The target is a YciI family protein from Amycolatopsis, possibly a single domain of it. Its sequence: MWYLTIQRWTGDRQKALSELVEDHLAWMAEQLRAGNVLLAGPSADMELGIVVFRAENQAEADELCRADPFVAAGYREFDLIAWDVHQLFGVNASRLPPRTGNSTGPGS

The starting binder was a nanobody, numbered here sequentially along its chain: EVQLAESGGGLVEPGGSLRLSCAASGRTSGILGTGWGRQAPGKQRELVATIFMNGGTDYVDSVKGRFTISRDNAKNTVYLQMNSLKPEDTAVYYCNALYNDDNGIDTISWGQGTQVTVSS

The two are predicted to dock like this:
């Protein structure tokens, strides 16, 4: 199942970045390496984090979002939407490869 | 990689001012934010100021109203104007850049640091 999360700052962003930015980046890199993230990035105004990802069910998706160090420390909150994605670049989204926990991320 | 070079540190009396500079080179596309951290002796590094790609700025409370971060896009340089300096501002100041790398991974890079000492 696909999920859309929209994450917003509810705490002091500079304090969160100071304490947790490297932990957050490591956590996000692990999610990308797992091969379950379809789209991720900030809104253009830098106020929101937006991620589209795969999870087995809403409980797993919620647990993944809560494991983000910014969320776990109370600096960010999130909305979570179960999303029945029908098209990916004009193709059937259900044809993507099965999920895996050991995918190597793109890059060097 | 983003390469960062700091300058402008030194010795200054309490109440004085310094302006730090951070020149970015190498990869300069995909920068989401540039900022300054500091590490005092025996303490962990803390971020004190950040300027984001949209021009928005964040400061830690202890420097708010005294420090101003600014950017000169033509020179790929970010400045930290430090006014009303206090002995507790004594630290090595490190420039950082948050950027999206060639593989699409968000990454942070740090400069080598410049010493700021506030002492009478």
């Amino acid at each position: 199942m696909w999920y859309l999360t929209i994450q917003r700052w509810t705490g002091d962003r500079q304090k969160a970045l100071s304490e947790l930015v490297e932990d957050h980046l490591a956590w996000m890199a692990e999610q990308l390496r797992a091969g379950n993230v379809l789209l991720a990035g900030p809104s253009a105004d830098m106020e929101l984090g937006i991620v589209v990802f795969r999870a087995e069910n809403q409980a797993e998706a919620d647990e993944l979002c809560r494991a983000d160090p910014f969320v776990a420390a109370g600096y960010r909150e999130f909305d979570l939407i179960a999303w029945d994605v029908h098209q990916l670049f004009g193709v059937n989204a259900s044809r993507l490869p099965p999920r895996t926990g050991n995918s190597t991320g793109p890059g060097s | 990689e983003v390469q960062l070079a700091e300058s402008g540190g030194g010795l200054v009396e309490p109440g004085g001012s310094l302006r730090l500079s951070c020149a970015a080179s190498g990869r300069t596309s995909g920068i989401l934010g540039t900022g300054w951290g500091r590490q005092a002796p025996g303490k962990q590094r803390e971020l004190v100021a950040t300027i984001f790609m949209n021009g928005g700025t964040d400061y830690v409370d202890s420097v708010k109203g005294r420090f101003t971060i600014s950017r000169d896009n033509a020179k790929n340089t970010v400045y930290l104007q430090m006014n009303s300096l206090k002995p507790e501002d004594t630290a090595v100041y490190y420039c950082n850049a948050l950027y999206n790398d060639d593989n699409g991974i968000d990454t942070i890079s740090w400069g080598q640091g410049t010493q700021v000492t506030v002492s009478s």

The site was a mainly helical stretch of the target from Asp12 to Arg33, plus a loop carrying Ala44, Asp45 and Met46. Binding was judged from modelled interfaces, so structures and outcomes alike were computed, not measured. Each step edited the running best, initially the starting nanobody, and was compared with it.

The first step, Phe52Asp/Asn103Leu, gave a far poorer predicted binder, with no reliable placement on the target. In CDR2, Phe52 had rested against the target's Arg13, Leu17 and Met46, while Asn103 in CDR3 had no lasting contact. Putting a carboxylate on that largely greasy patch was the likelier problem.

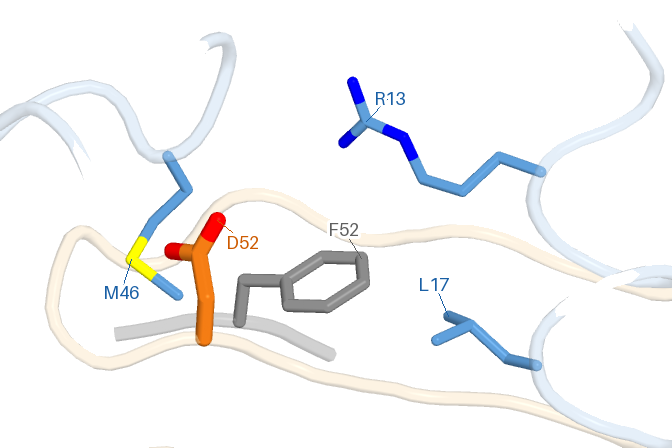
Phe52Asp beside target Arg13, Leu17 and Met46, with the old side chain gray, the new one orange and target residues blue. Each close-up shows one of several predicted models, with close polar atoms joined by dashes; a bond that most other predictions lack is treated as absent in the text.

Thr50Ala/Phe52Ser/Leu98Ala was predicted to bind far worse, and its pose was also uncertain. These smaller side chains replaced Thr50's hydrogen bond to target Gln14, the Phe52 ring and Leu98's packing against target Leu25. Their separate costs could not be distinguished.

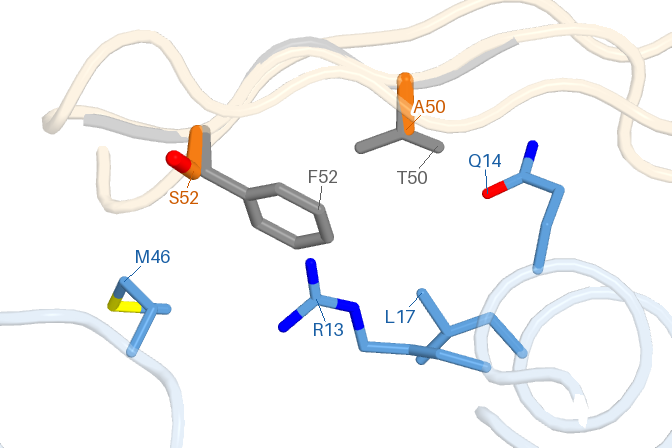
Phe52Ser and Thr50Ala, laid onto the earlier pose, with target Arg13, Gln14, Leu17 and Met46.

Leu32Met/Asp58Glu left predicted affinity about the same and was not kept. Like the aspartate, Glu58 in CDR2 formed a salt bridge with target Arg13, suggesting that charge mattered more than length. Met32 in CDR1 packed more fully against target Met46, while the binder's Ile108 lost contact with target Glu22.

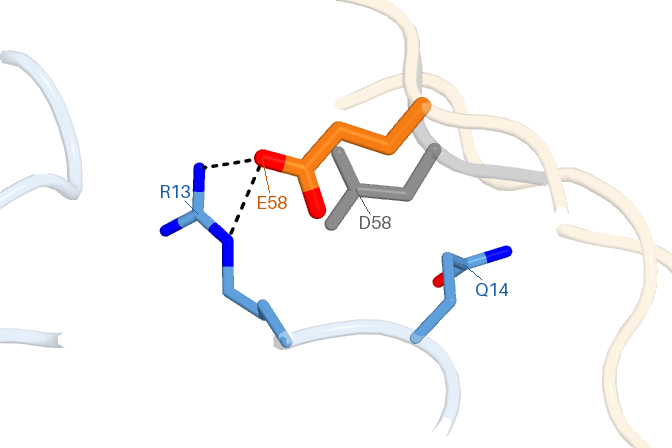
Asp58Glu with target Arg13 and Gln14.

Thr28Val/Leu98Val was a better predicted binder and became the running best. Position 28 in CDR1 had no steady contact either way, and Val98 in CDR3 only grazed target Leu25. The gains lay elsewhere: the binder's Leu47 made a backbone hydrogen bond to target Gln14, Asn54 met target Met46, and Ile105 met target Ala29. The shorter valine may have let the surfaces settle together.

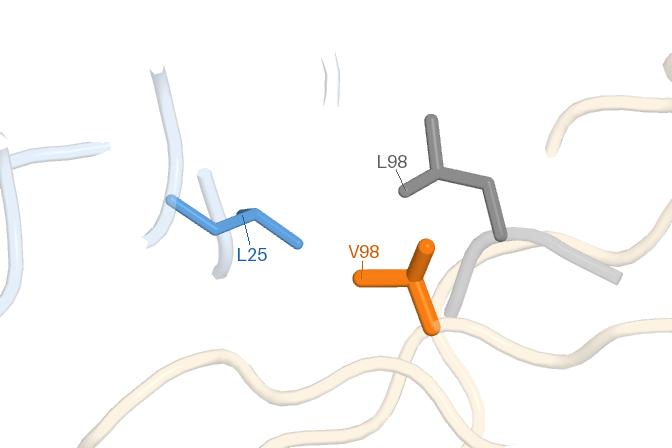
Leu98Val with target Leu25.

With Val28Thr/Gly56Thr/Asp102Ser, predicted binding was essentially unchanged, and the running best stayed. Thr56 in CDR2 brushed target Arg13, and the other two positions made no steady contact. Reverting position 28 without evident cost hinted that Val98 had driven the previous gain.

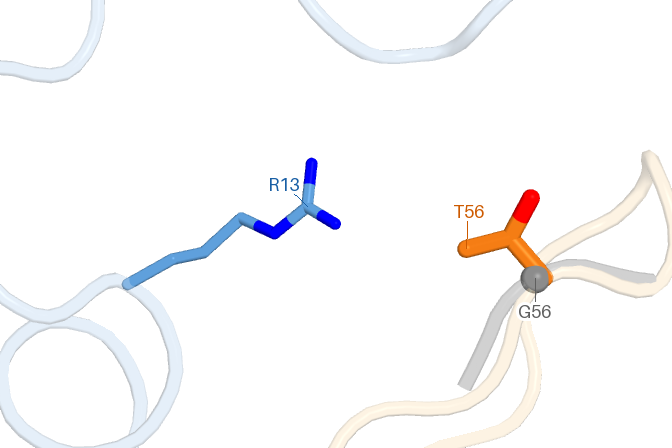
Gly56Thr with target Arg13.

Gly56Ser/Thr57Ile/Asn103Glu was expected to enhance affinity, and all three edits were carried forward. Glu103 gave a previously idle CDR3 position a salt bridge with target Arg33. Ser56 only skimmed target Arg13, Ile57 made no steady contact, and Leu47's bond to target Gln14 disappeared. The new charge pair was a plausible cause, though it was not tested alone.

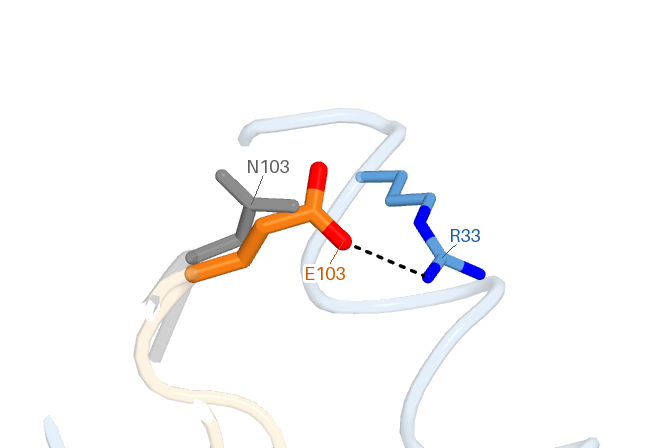
Asn103Glu with target Arg33.

Next came Thr50Leu/Asp58Gln, predicted to bind far worse. Leucine could not make the hydrogen bond to target Gln14, and neutral glutamine gave up the salt bridge with target Arg13. The damage seemed to spread through CDR2: Phe52 left target Arg13 and Leu17, and Asn54 lost its hydrogen bond to the backbone of target Asp45.

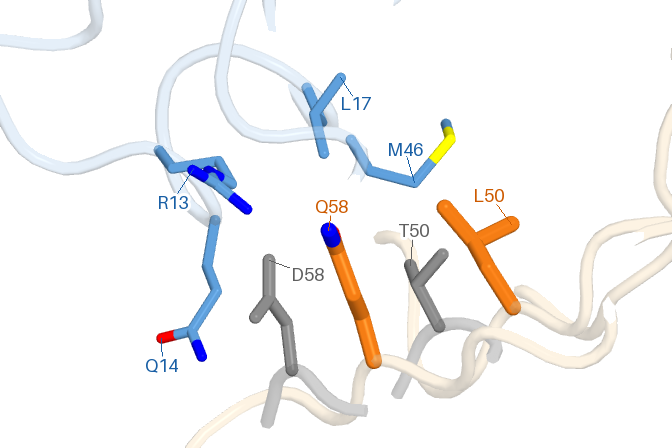
Asp58Gln and Thr50Leu with target Arg13, Gln14, Leu17 and Met46.

Thr50Val/Ile105Met was expected to reduce affinity sharply. Valine is about threonine's size but lacks its hydroxyl, and it hardly reached target Gln14. In CDR3, Ile105 had by now been lying against target Ala29 and Arg33; methionine lay against Ala29 and Leu32 instead, and Glu103's salt bridge was lost. Either edit could have been responsible.

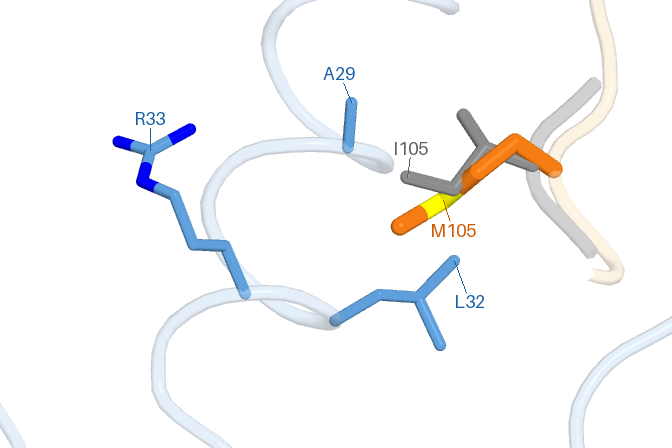
Ile105Met with target Ala29, Leu32 and Arg33.

Gly33Phe/Asp101Asn was predicted to bind better and became the running best. Where glycine had offered no side chain, Phe33 in CDR1 set a ring against target Leu17. Leu47 regained its bond to target Gln14, and Val98 now packed against target Leu25. Position 101 in CDR3 had no steady contact before or after, so added hydrophobic burial seemed the likelier explanation.

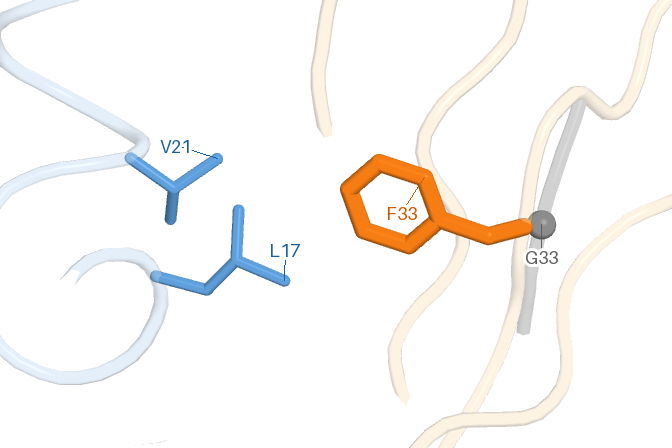
Gly33Phe with target Leu17 and Val21.

Phe33Tyr/Thr50Ile/Phe52Arg made a much poorer predicted binder. Tyr33 no longer held target Leu17, and Ile50 traded the Gln14 hydrogen bond for contact with that leucine. Arg52 kept only target Met46, and its charge was probably unwelcome near target Arg13. The binder's Asn54 and Leu47 lost contacts too, and a new backbone bond from Tyr59 to target Gln14 did not compensate.

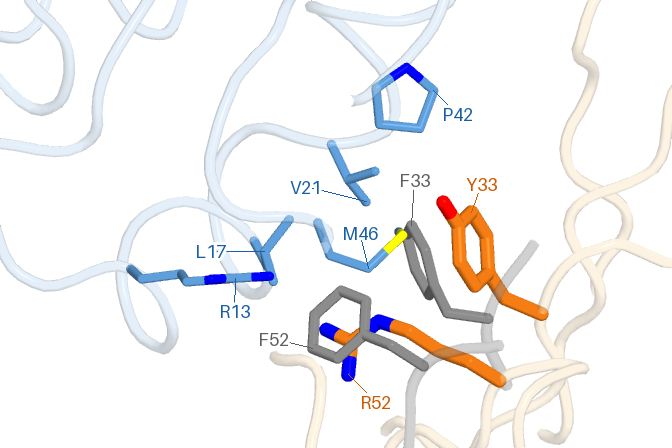
Phe52Arg and Phe33Tyr with target Arg13, Leu17, Val21, Pro42 and Met46.

For Asn54His/Ile108Val, the prediction was weaker binding. His54 lay against target Ala44, giving up asparagine's hold on the Asp45 backbone and Met46. Val108 in CDR3 kept target Glu22 but fell short of Leu25. Phe33 gained target Met46, but other contacts went, including a salt bridge that the running best made between its framework Arg45 and target Glu22.

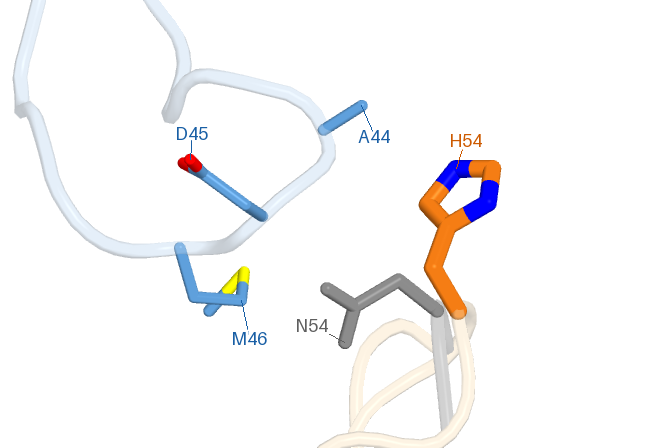
Asn54His with target Ala44, Asp45 and Met46.

Asp58Tyr/Tyr59Asn/Val98Leu was expected to reduce affinity greatly. Tyr58 hydrogen-bonded to target Arg13 and Glu47, but these bonds apparently could not replace the salt bridge. Position 59 still only grazed target Gln14, and Leu98 still met target Leu25. The binder also lost Arg45's salt bridge and Ile105's contact with target Ala29.

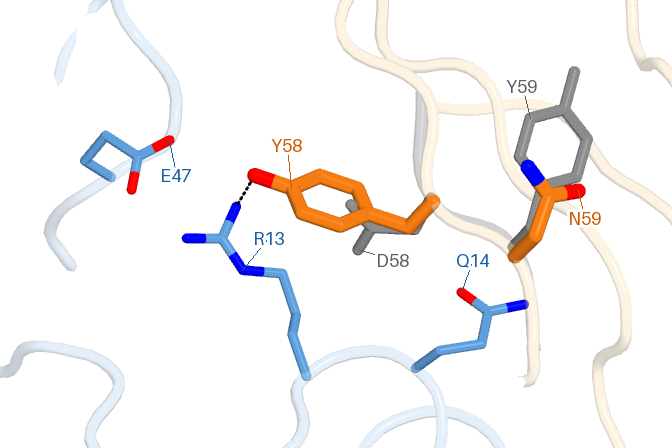
Asp58Tyr and Tyr59Asn with target Arg13, Gln14 and Glu47.

Thr50Met/Met53Leu/Thr107Trp was predicted to bind much worse. Met50 packed against target Gln14 and Leu17 without the hydrogen bond. Leu53 lost a faint touch on target Met46, bulky Trp107 only brushed target Leu25 and Arg33, and Arg45's salt bridge went. Every replacement of Thr50 had now accompanied a large predicted loss, implicating its hydroxyl, although other edits were always present.

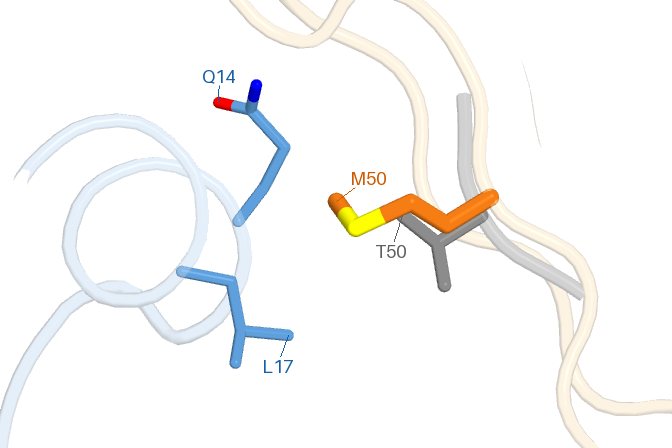
Thr50Met with target Gln14 and Leu17.

Gly104Val/Asp106Phe, both in CDR3, yielded a poorer predicted binder. The two positions remained in marginal contact with target Leu32 and Leu25, respectively, so the added bulk bought no packing. Arg45's salt bridge was lost, but the local contacts did not explain the decline.

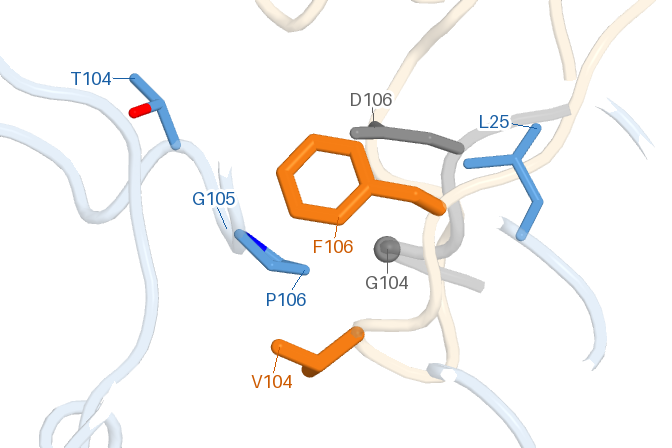
Asp106Phe and Gly104Val with target Leu25, Thr104, Gly105 and Pro106.

Asp58Glu/Ile105Val/Ile108Asn was expected to reduce affinity. Glu58 kept the bridge to target Arg13 but left Gln14. Val105 lost target Ala29 and Arg33, while Asn108 gained a hydrogen bond to target Glu22 and lost Leu25. Contacts from the binder's Arg45, Leu47 and Val98 also went. Since Glu58 had seemed tolerable earlier, thinner hydrophobic packing by CDR3 was the likelier cause.

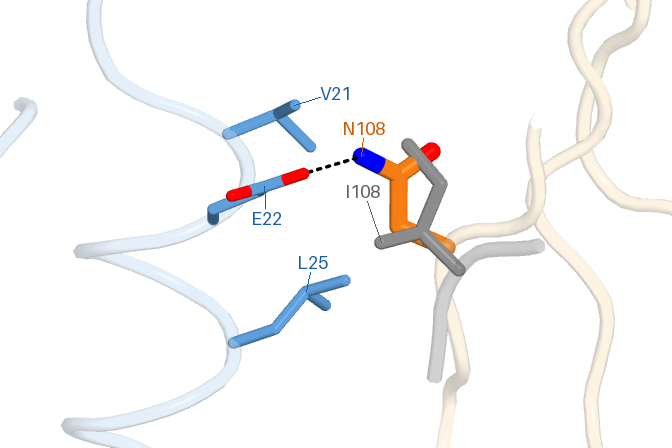
Ile108Asn with target Val21, Glu22 and Leu25.

Met53Trp/Asn54Lys was predicted to bind worse. Trp53 exchanged a faint contact with target Met46 for one with Ala44. Lys54, like histidine before it, lay against Ala44 and lost both the Asp45 backbone bond and Met46, suggesting that asparagine's compact amide suited this target loop.

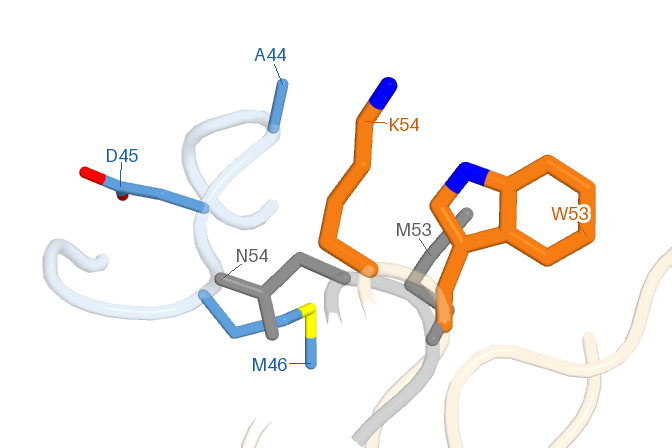
Asn54Lys and Met53Trp with target Ala44, Asp45 and Met46.

The best design overall therefore carried Thr28Val/Gly33Phe/Gly56Ser/Thr57Ile/Leu98Val/Asp101Asn/Asn103Glu. It was a far better predicted binder than the start, with a confidently modelled interface: EVQLAESGGGLVEPGGSLRLSCAASGRVSGILFTGWGRQAPGKQRELVATIFMNGSIDYVDSVKGRFTISRDNAKNTVYLQMNSLKPEDTAVYYCNAVYNNDEGIDTISWGQGTQVTVSS

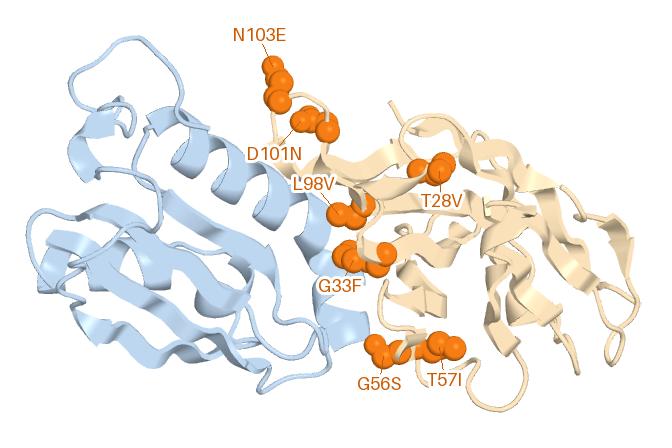
The final complex, with the target pale blue, the binder pale orange and side chains that differ from the start as orange spheres.

For this target, the predictions favored a hydrophobic patch ringed by well-matched polar contacts. The binder's Phe33, Leu47 and Phe52 covered target Leu17, with Phe52 also reaching Met46. Around them, the preference was for threonine at 50 to bond with target Gln14, an acid at 58 for target Arg13, and asparagine at 54 for the target's Asp45 backbone. Further along, the models favored valine at 98 and isoleucines at 105 and 108 against target Leu25, Ala29 and Arg33, with the binder's Arg45 pairing with target Glu22. Glu103 may have helped, though its bridge to Arg33 was not among the final design's main contacts.

Though edits always came in groups, the predictions argued against charged or small residues at binder position 52, nonpolar ones at 50, neutral ones at 58, larger ones at 54 and shorter ones at 105 and 108. Added bulk was favored where it met hydrophobic target surface without displacing a hydrogen bond or salt bridge.